Designing a minibinder against the CheW-like domain of CheA

The target is the CheW-like domain of chemotaxis protein CheA from Listeria innocua serovar 6a.

Target sequence: IIQSMLVATSERRYAVPLANVAEAITINPADIQHVHGKDLINYRETIIEVLDLGECFHETPLTDTDELLLLVVKNAKRTFGLIIKDIIGQREIVLKTLGGFFSESQIAFSGATILGDGRVVLILNLETF

Starting binder sequence: SAEDARILPQLIELLEQLAYGIIRAEEILEERAERGEEDDERSRRIREVLRVLEEREDIVFRLFTYYFRKLKAQQ

In silico complex, binder last:
Amino acid sequence: IIQSMLVATSERRYAVPLANVAEAITINPADIQHVHGKDLINYRETIIEVLDLGECFHETPLTDTDELLLLVVKNAKRTFGLIIKDIIGQREIVLKTLGGFFSESQIAFSGATILGDGRVVLILNLETF
Amino acid sequence: SAEDARILPQLIELLEQLAYGIIRAEEILEERAERGEEDDERSRRIREVLRVLEEREDIVFRLFTYYFRKLKAQQ
Repeated sequence: IIQSMLVATSERRYAVPLANVAEAITINPADIQHVHGKDLINYRETIIEVLDLGECFHETPLTDTDELLLLVVKNAKRTFGLIIKDIIGQREIVLKTLGGFFSESQIAFSGATILGDGRVVLILNLETF
Repeated sequence: SAEDARILPQLIELLEQLAYGIIRAEEILEERAERGEEDDERSRRIREVLRVLEEREDIVFRLFTYYFRKLKAQQ
């Protein structure tokens, strides 16, 4: 059982372990600087990379937004931002490990759960980002 | 390639479908075990289905991991 934040991208929903979440903020797309193939923003007087979560999985891009929702997250290596479409809410979930013993740090998902509406949500492993 | 780009969403959909089946099969087996119905033919059939689903999940996870790393490296 873990606490998670349920988020949406253009095509689906994902669960982000709350332990990885620092905060959620709104940013202006114009504040993103494109440097050497990376997208960067100034966050609390530090520079962090931002990644579009749906684009990480090659989903259809988000379109025509005046503001971007950024989930500021941490893994063992760094703090970074995930651009998402929406925050659905915080959920206590029962994590089911996928792949049996193949839960290596190189797998983008740590498990899955079935939500109250009967839909499956995959749980992100932010160590692979 | 654009075809390679849709591989990840397609594999995620398969992972979701397999995860659903696995979780539901395990819940059914747990409920039957609580009723003492764990050594009958129906429970054995459900365990066989579960084994097959888990094997397929492992394959799909390996494919997903391969393409996730491949496409990430191309960025």

All structures and binding outcomes described here are computed predictions, not measurements.

1. The first candidate makes P9R/E26M/E41P in the starting design. In the binder's first helix, P9 rests on target H58 and E26 grazes target K96; E41, in the second helix, has no steady contact. The result is a predicted gain, and this becomes the current lead. Binder R9 hydrogen-bonds to the H58 backbone and takes over a salt bridge to target E11 from binder R6, while M26 packs against K96. Removing a helical proline may also help, but no edit can be credited alone.

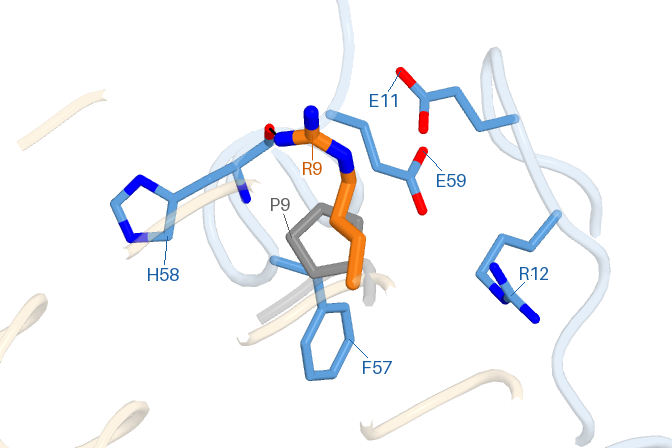
P9R, with the old side chain gray, the new one orange, and target residues including E11 and H58 blue. Dashes in these pictures mark polar contacts in a single prediction; only those that persist from model to model count as bonds in the text.

2. In R24K/V52S/E54Q, only binder R24 starts with a steady partner, target I114. The candidate ranks level with the current lead and is set aside. Lysine keeps the I114 contact, probably because it offers a hydrocarbon stem as arginine does, and Q54 only brushes target L98.

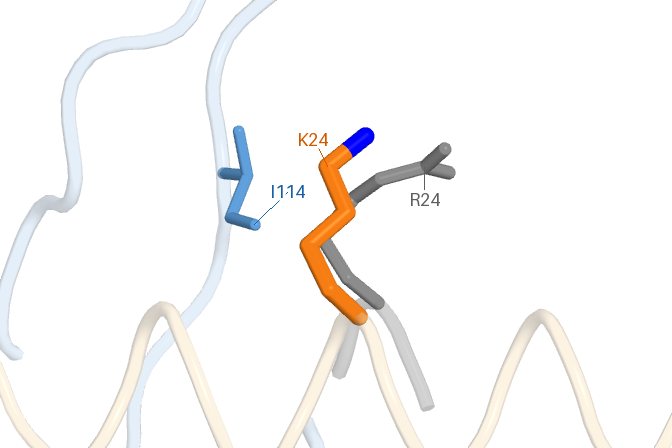
R24K beside target I114.

3. R9F/E16Y/T65N changes three interface residues. Binder R9 engages target E11 and H58, E16 pairs with target R12 while lying against V120 and L122, and T65 touches target I107. The candidate is expected to be a far weaker binder and is dropped. It cannot be placed reliably on the target, so its contacts are unknown. Removing two charged partners at once is a plausible cause.

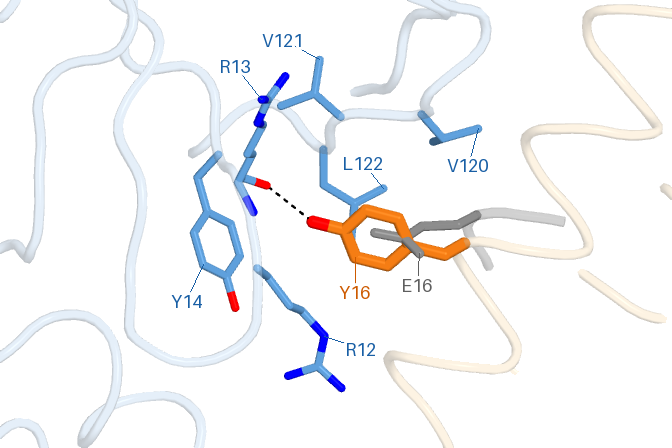
E16Y with target R12, V120 and L122.

4. E57Q/F61L/T65V/R69M reworks the second helix, where E57 touches target L98, F61 meets target G99 and Q106, and T65 and R69 share target I107. It ranks lower, and the current lead stands. Q57 adds a hydrogen bond to the G99 backbone, L61 shifts to L98 and I107, V65 moves to Q106, and M69 has no steady partner. Losing the aromatic ring and loosening the packing around I107 may outweigh the new bond.

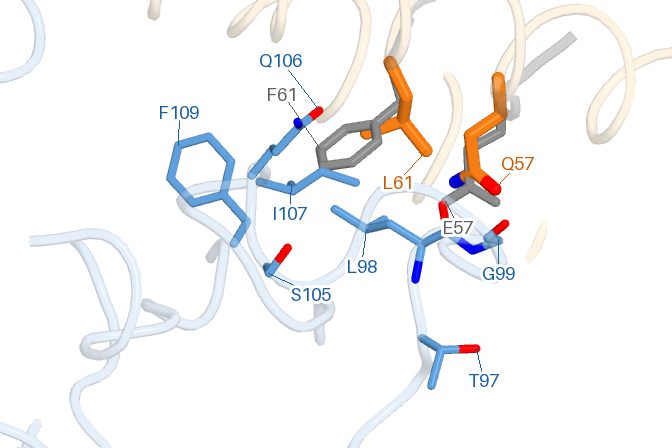
F61L and E57Q with target L98, G99, Q106 and I107.

5. R62K/T65S shortens two binder side chains: R62, which lacks a steady contact, and T65, which sits on target I107. Predicted binding is essentially unchanged, and neither edit is kept. K62 reaches target F102, while serine, a methyl group short of threonine, only skims I107. The two effects may cancel.

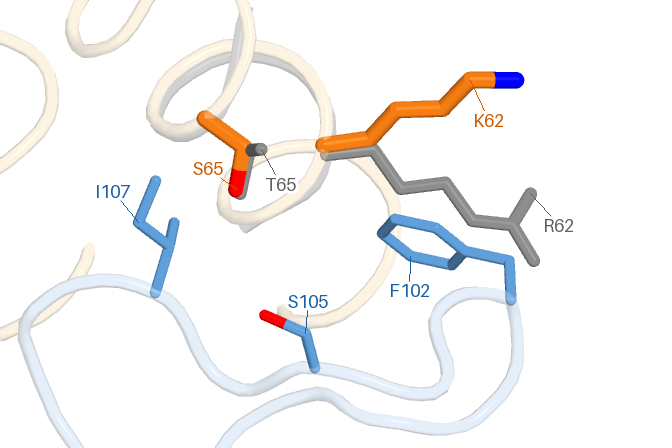
T65S and R62K with target F102 and I107.

6. E57L/L71N replaces the binder glutamate on target L98 and the leucine on target H58. A large predicted loss follows, and the pair is discarded. L57 packs against L98 and target F101, and N71 keeps H58 and adds a hydrogen bond, so these contacts do not explain the result. Asparagine's poor helix propensity may matter, although the edits are not tested separately.

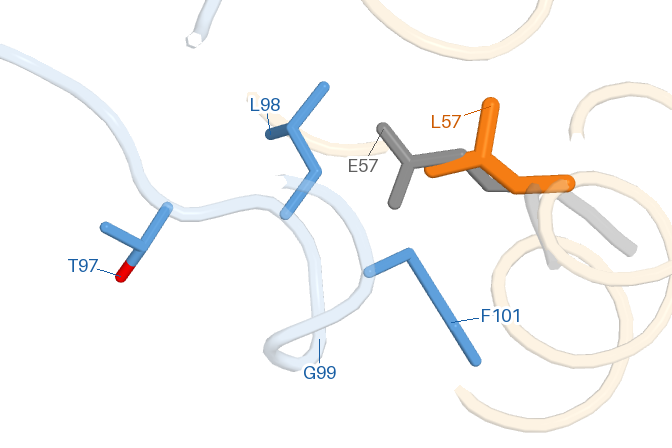
E57L with target L98 and F101.

7. Next comes F61I/T65Y/K72Y/Q75L. Binder F61 lies on target G99 and Q106 and T65 on target I107, while K72 grazes target T128 and Q75 grazes target E55 and H58. The set is predicted to diminish binding sharply and is not kept. I61 now meets target L98, F102 and I107, Y65 turns to Q106, Y72 reaches target L51 and C56, and L75 makes only glancing contacts. Two bulky tyrosines may push the helix out of its earlier fit.

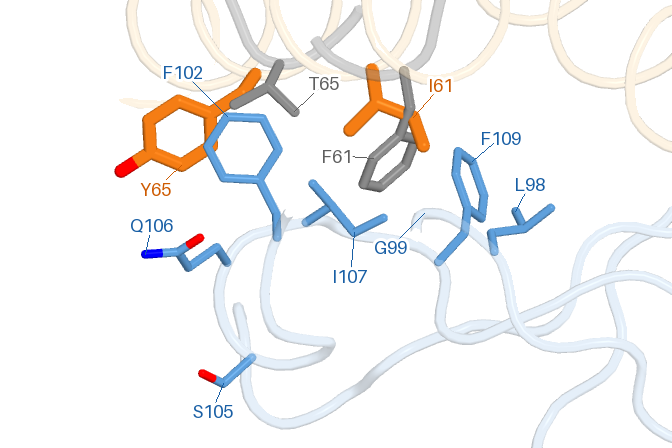
F61I and T65Y with target L98, F102, Q106 and I107.

8. G21P/K72R alters a binder glycine with no steady contact and the lysine that just reaches target T128. This candidate ranks higher and becomes the current lead. R72 hydrogen-bonds to the T128 backbone, a contact that lysine made in the starting design. Arginine's longer reach and extra donors may secure that bond, though P21, still without a partner, could contribute by reshaping the first helix.

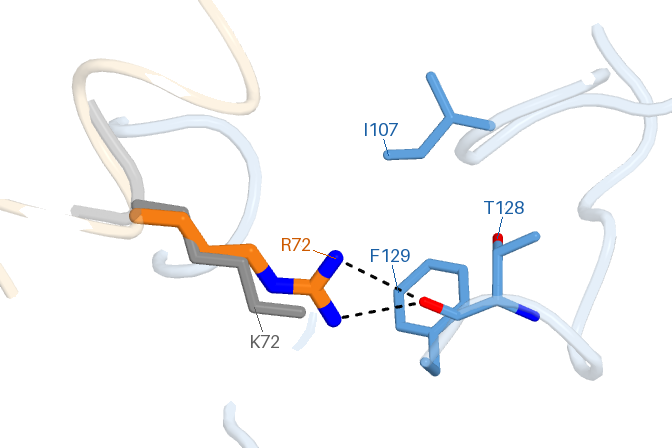
K72R with target I107, T128 and F129.

9. E54Q/E55R/D58A removes three acidic binder residues, of which only D58 touches the target, lightly, at F102 and S103. The ranking hardly moves, so the current lead stays. Q54 settles on target G99, A58 brushes target G100, and R55 has no steady contact. These negative charges seem dispensable in this setting.

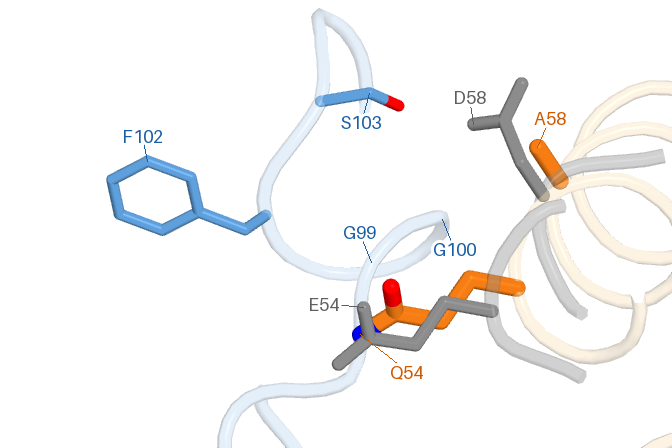
D58A and E54Q with target G99, G100, F102 and S103.

10. In E37L/E54Q/D58A/T65I, binder E37, in a loop, and E54 have no steady partners, D58 skims target F102 and S103, and T65 rests on target I107. There is no clear predicted gain or loss, and the edits are left behind. I65 keeps I107, suggesting that a branched hydrocarbon can stand in for threonine. Q54 again meets target G99, while binder R72 loses its backbone hydrogen bond.

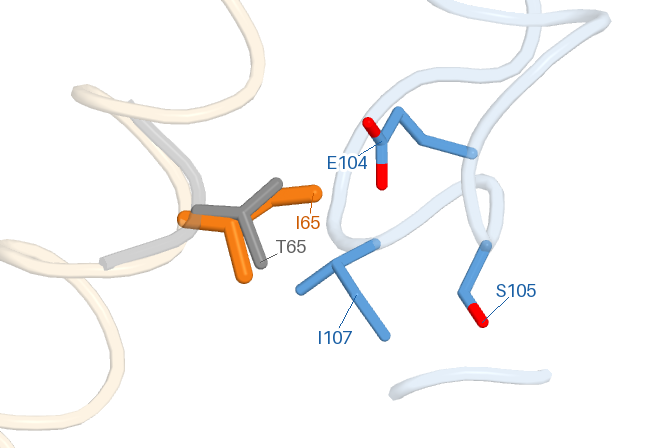
T65I with target S105 and I107.

11. E13A/E54Q neutralizes binder E13, in marginal contact with target R12, and E54, which has no steady partner. The candidate ranks about the same and is not adopted. A13 still grazes R12 and Q54 stays free, so neither charge appears to contribute much.

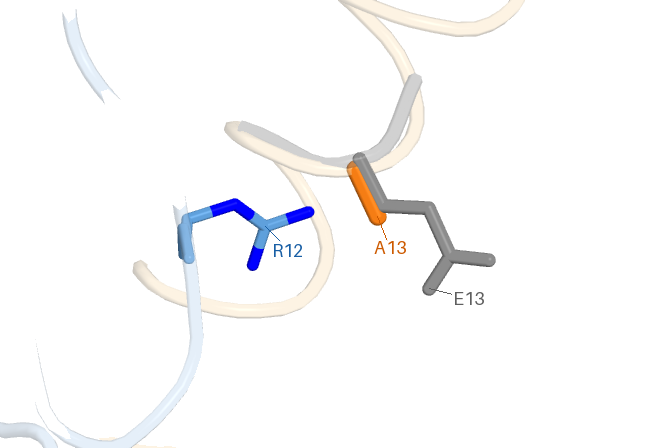
E13A beside target R12.

12. L14Q/E48A/E57I/L63R changes three binder residues without steady contacts, along with E57, which lies against target L98. It is expected to be a stronger binder and takes over as the current lead. I57 keeps L98, the other three remain off the interface, and binder L15 gains target F109. A nonpolar side chain should suit L98, but leucine here accompanied a large predicted loss in candidate 6, so side-chain shape or the accompanying edits probably matter too.

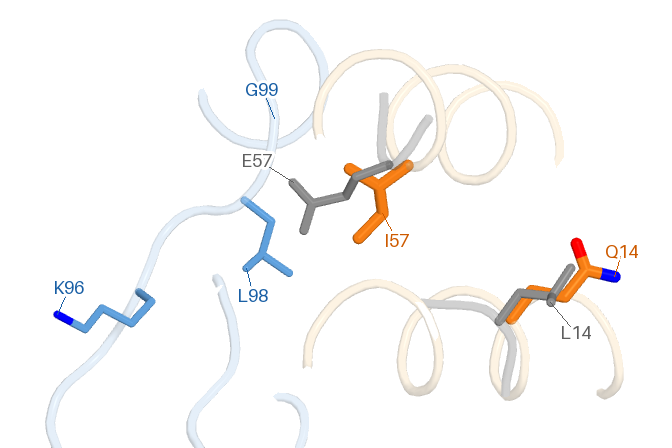
E57I and L14Q with target K96, L98 and G99.

13. A5T/L8I edits the start of the first helix, where A5 touches target H58 and L8 touches target F57. The outcome is a predicted loss, and both edits are dropped. T5 stays on H58, but I8 leaves F57 for H58, and binder L15 loses target F109. Both new side chains branch close to the backbone, which may suit this helix and its aromatic partners less well.

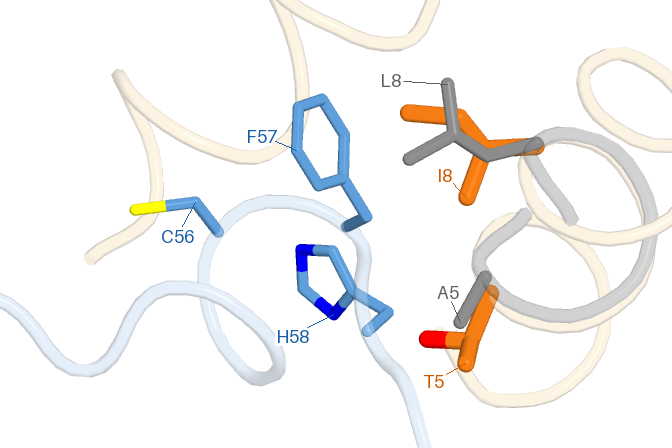
L8I and A5T with target F57 and H58.

14. R9H/I12W/M26D/E30Y spans the first helix. Binder R9 holds target H58, I12 sits against target R12 and F57, M26 grazes target K96 and T97, and E30 forms a salt bridge with K96. The candidate ranks far lower, leaving the current lead in place. H9 makes hydrogen bonds, D26 takes over the K96 bridge as Y30 loses contact, and W12 spreads onto target Y14, F109 and L122. Binder E16, however, leaves target V120 and L122, suggesting that the large tryptophan crowds out its neighbour.

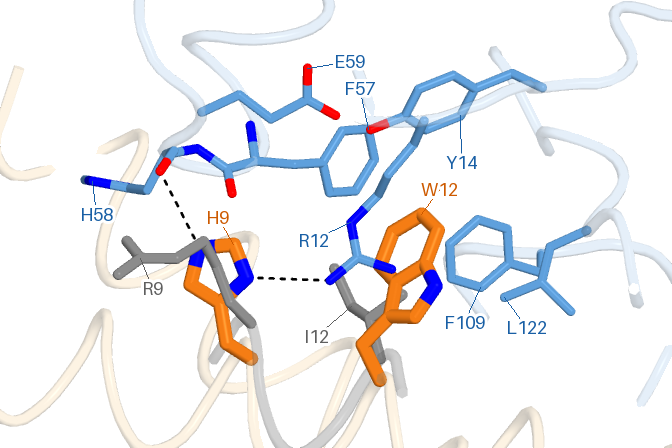
I12W and R9H with target R12, Y14, F57, H58, F109 and L122.

15. R9T/E16V/T65F/F68I involves both helices. Binder R9 engages target H58; E16 meets target R12, V120 and L122; T65 touches target I107; and F68 covers target F57, I107 and A108. The edits are predicted to diminish binding greatly and are not retained. T9 loses the backbone hydrogen bond, and V16 packs as before but cannot form the salt bridge. F65 gains target F101, F102, Q106 and A108, while I68 touches only Q106. The new packing apparently cannot replace the lost polar bonds and the ring of F68.

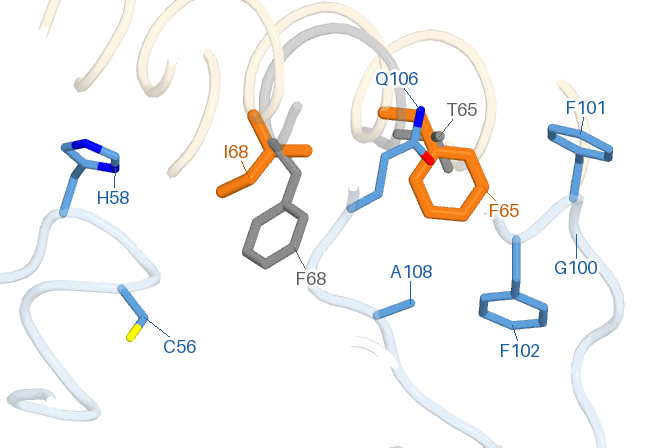
T65F and F68I with target F101, F102, Q106 and A108.

The best design overall is candidate 12, which ranks far higher than the start. It carries P9R/E26M/E41P, G21P/K72R and L14Q/E48A/E57I/L63R.

Final binder sequence: SAEDARILRQLIEQLEQLAYPIIRAMEILEERAERGEEDDPRSRRIRAVLRVLEERIDIVFRRFTYYFRKLRAQQ

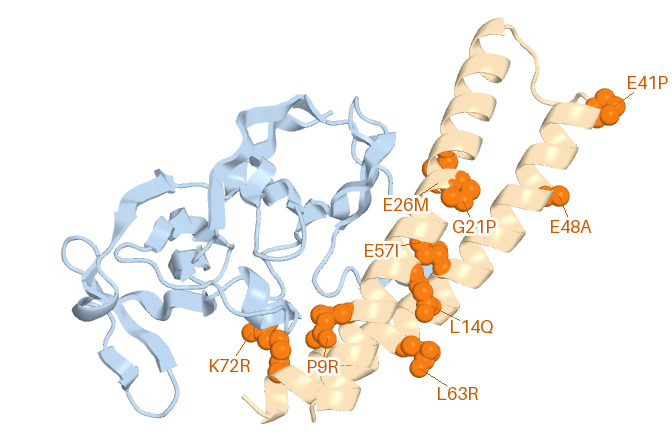
The final complex, with the target pale blue, the binder pale orange, and side chains that differ from the start as orange spheres.

The predictions favor two helices presenting a nonpolar face with a few polar anchors. Binder L8, I12, L15, F64 and F68 cover the target surface around F57, A108 and F109. Binder Y20 and I23 lie on the target strand bearing I114, and I22, I23 and I57 gather at target L98. An aromatic F61 and a modestly sized residue at binder position 65 meet target I107.

The favored anchors are arginines at binder positions 9 and 72, bonded to the backbone of target H58 and T128, and glutamate at 16, paired with target R12. Binder E30 also pairs with target K96, and D58 bonds to the target backbone from G100 to F102, though it was replaceable in an earlier lead.

The predictions disfavor candidates that put large aromatics at binder positions 12 or 65, remove the rings at 61 or 68, lose the charge at 16, or carry A5T/L8I or E57L/L71N. Because every candidate combines edits, these position-by-position preferences remain inferences.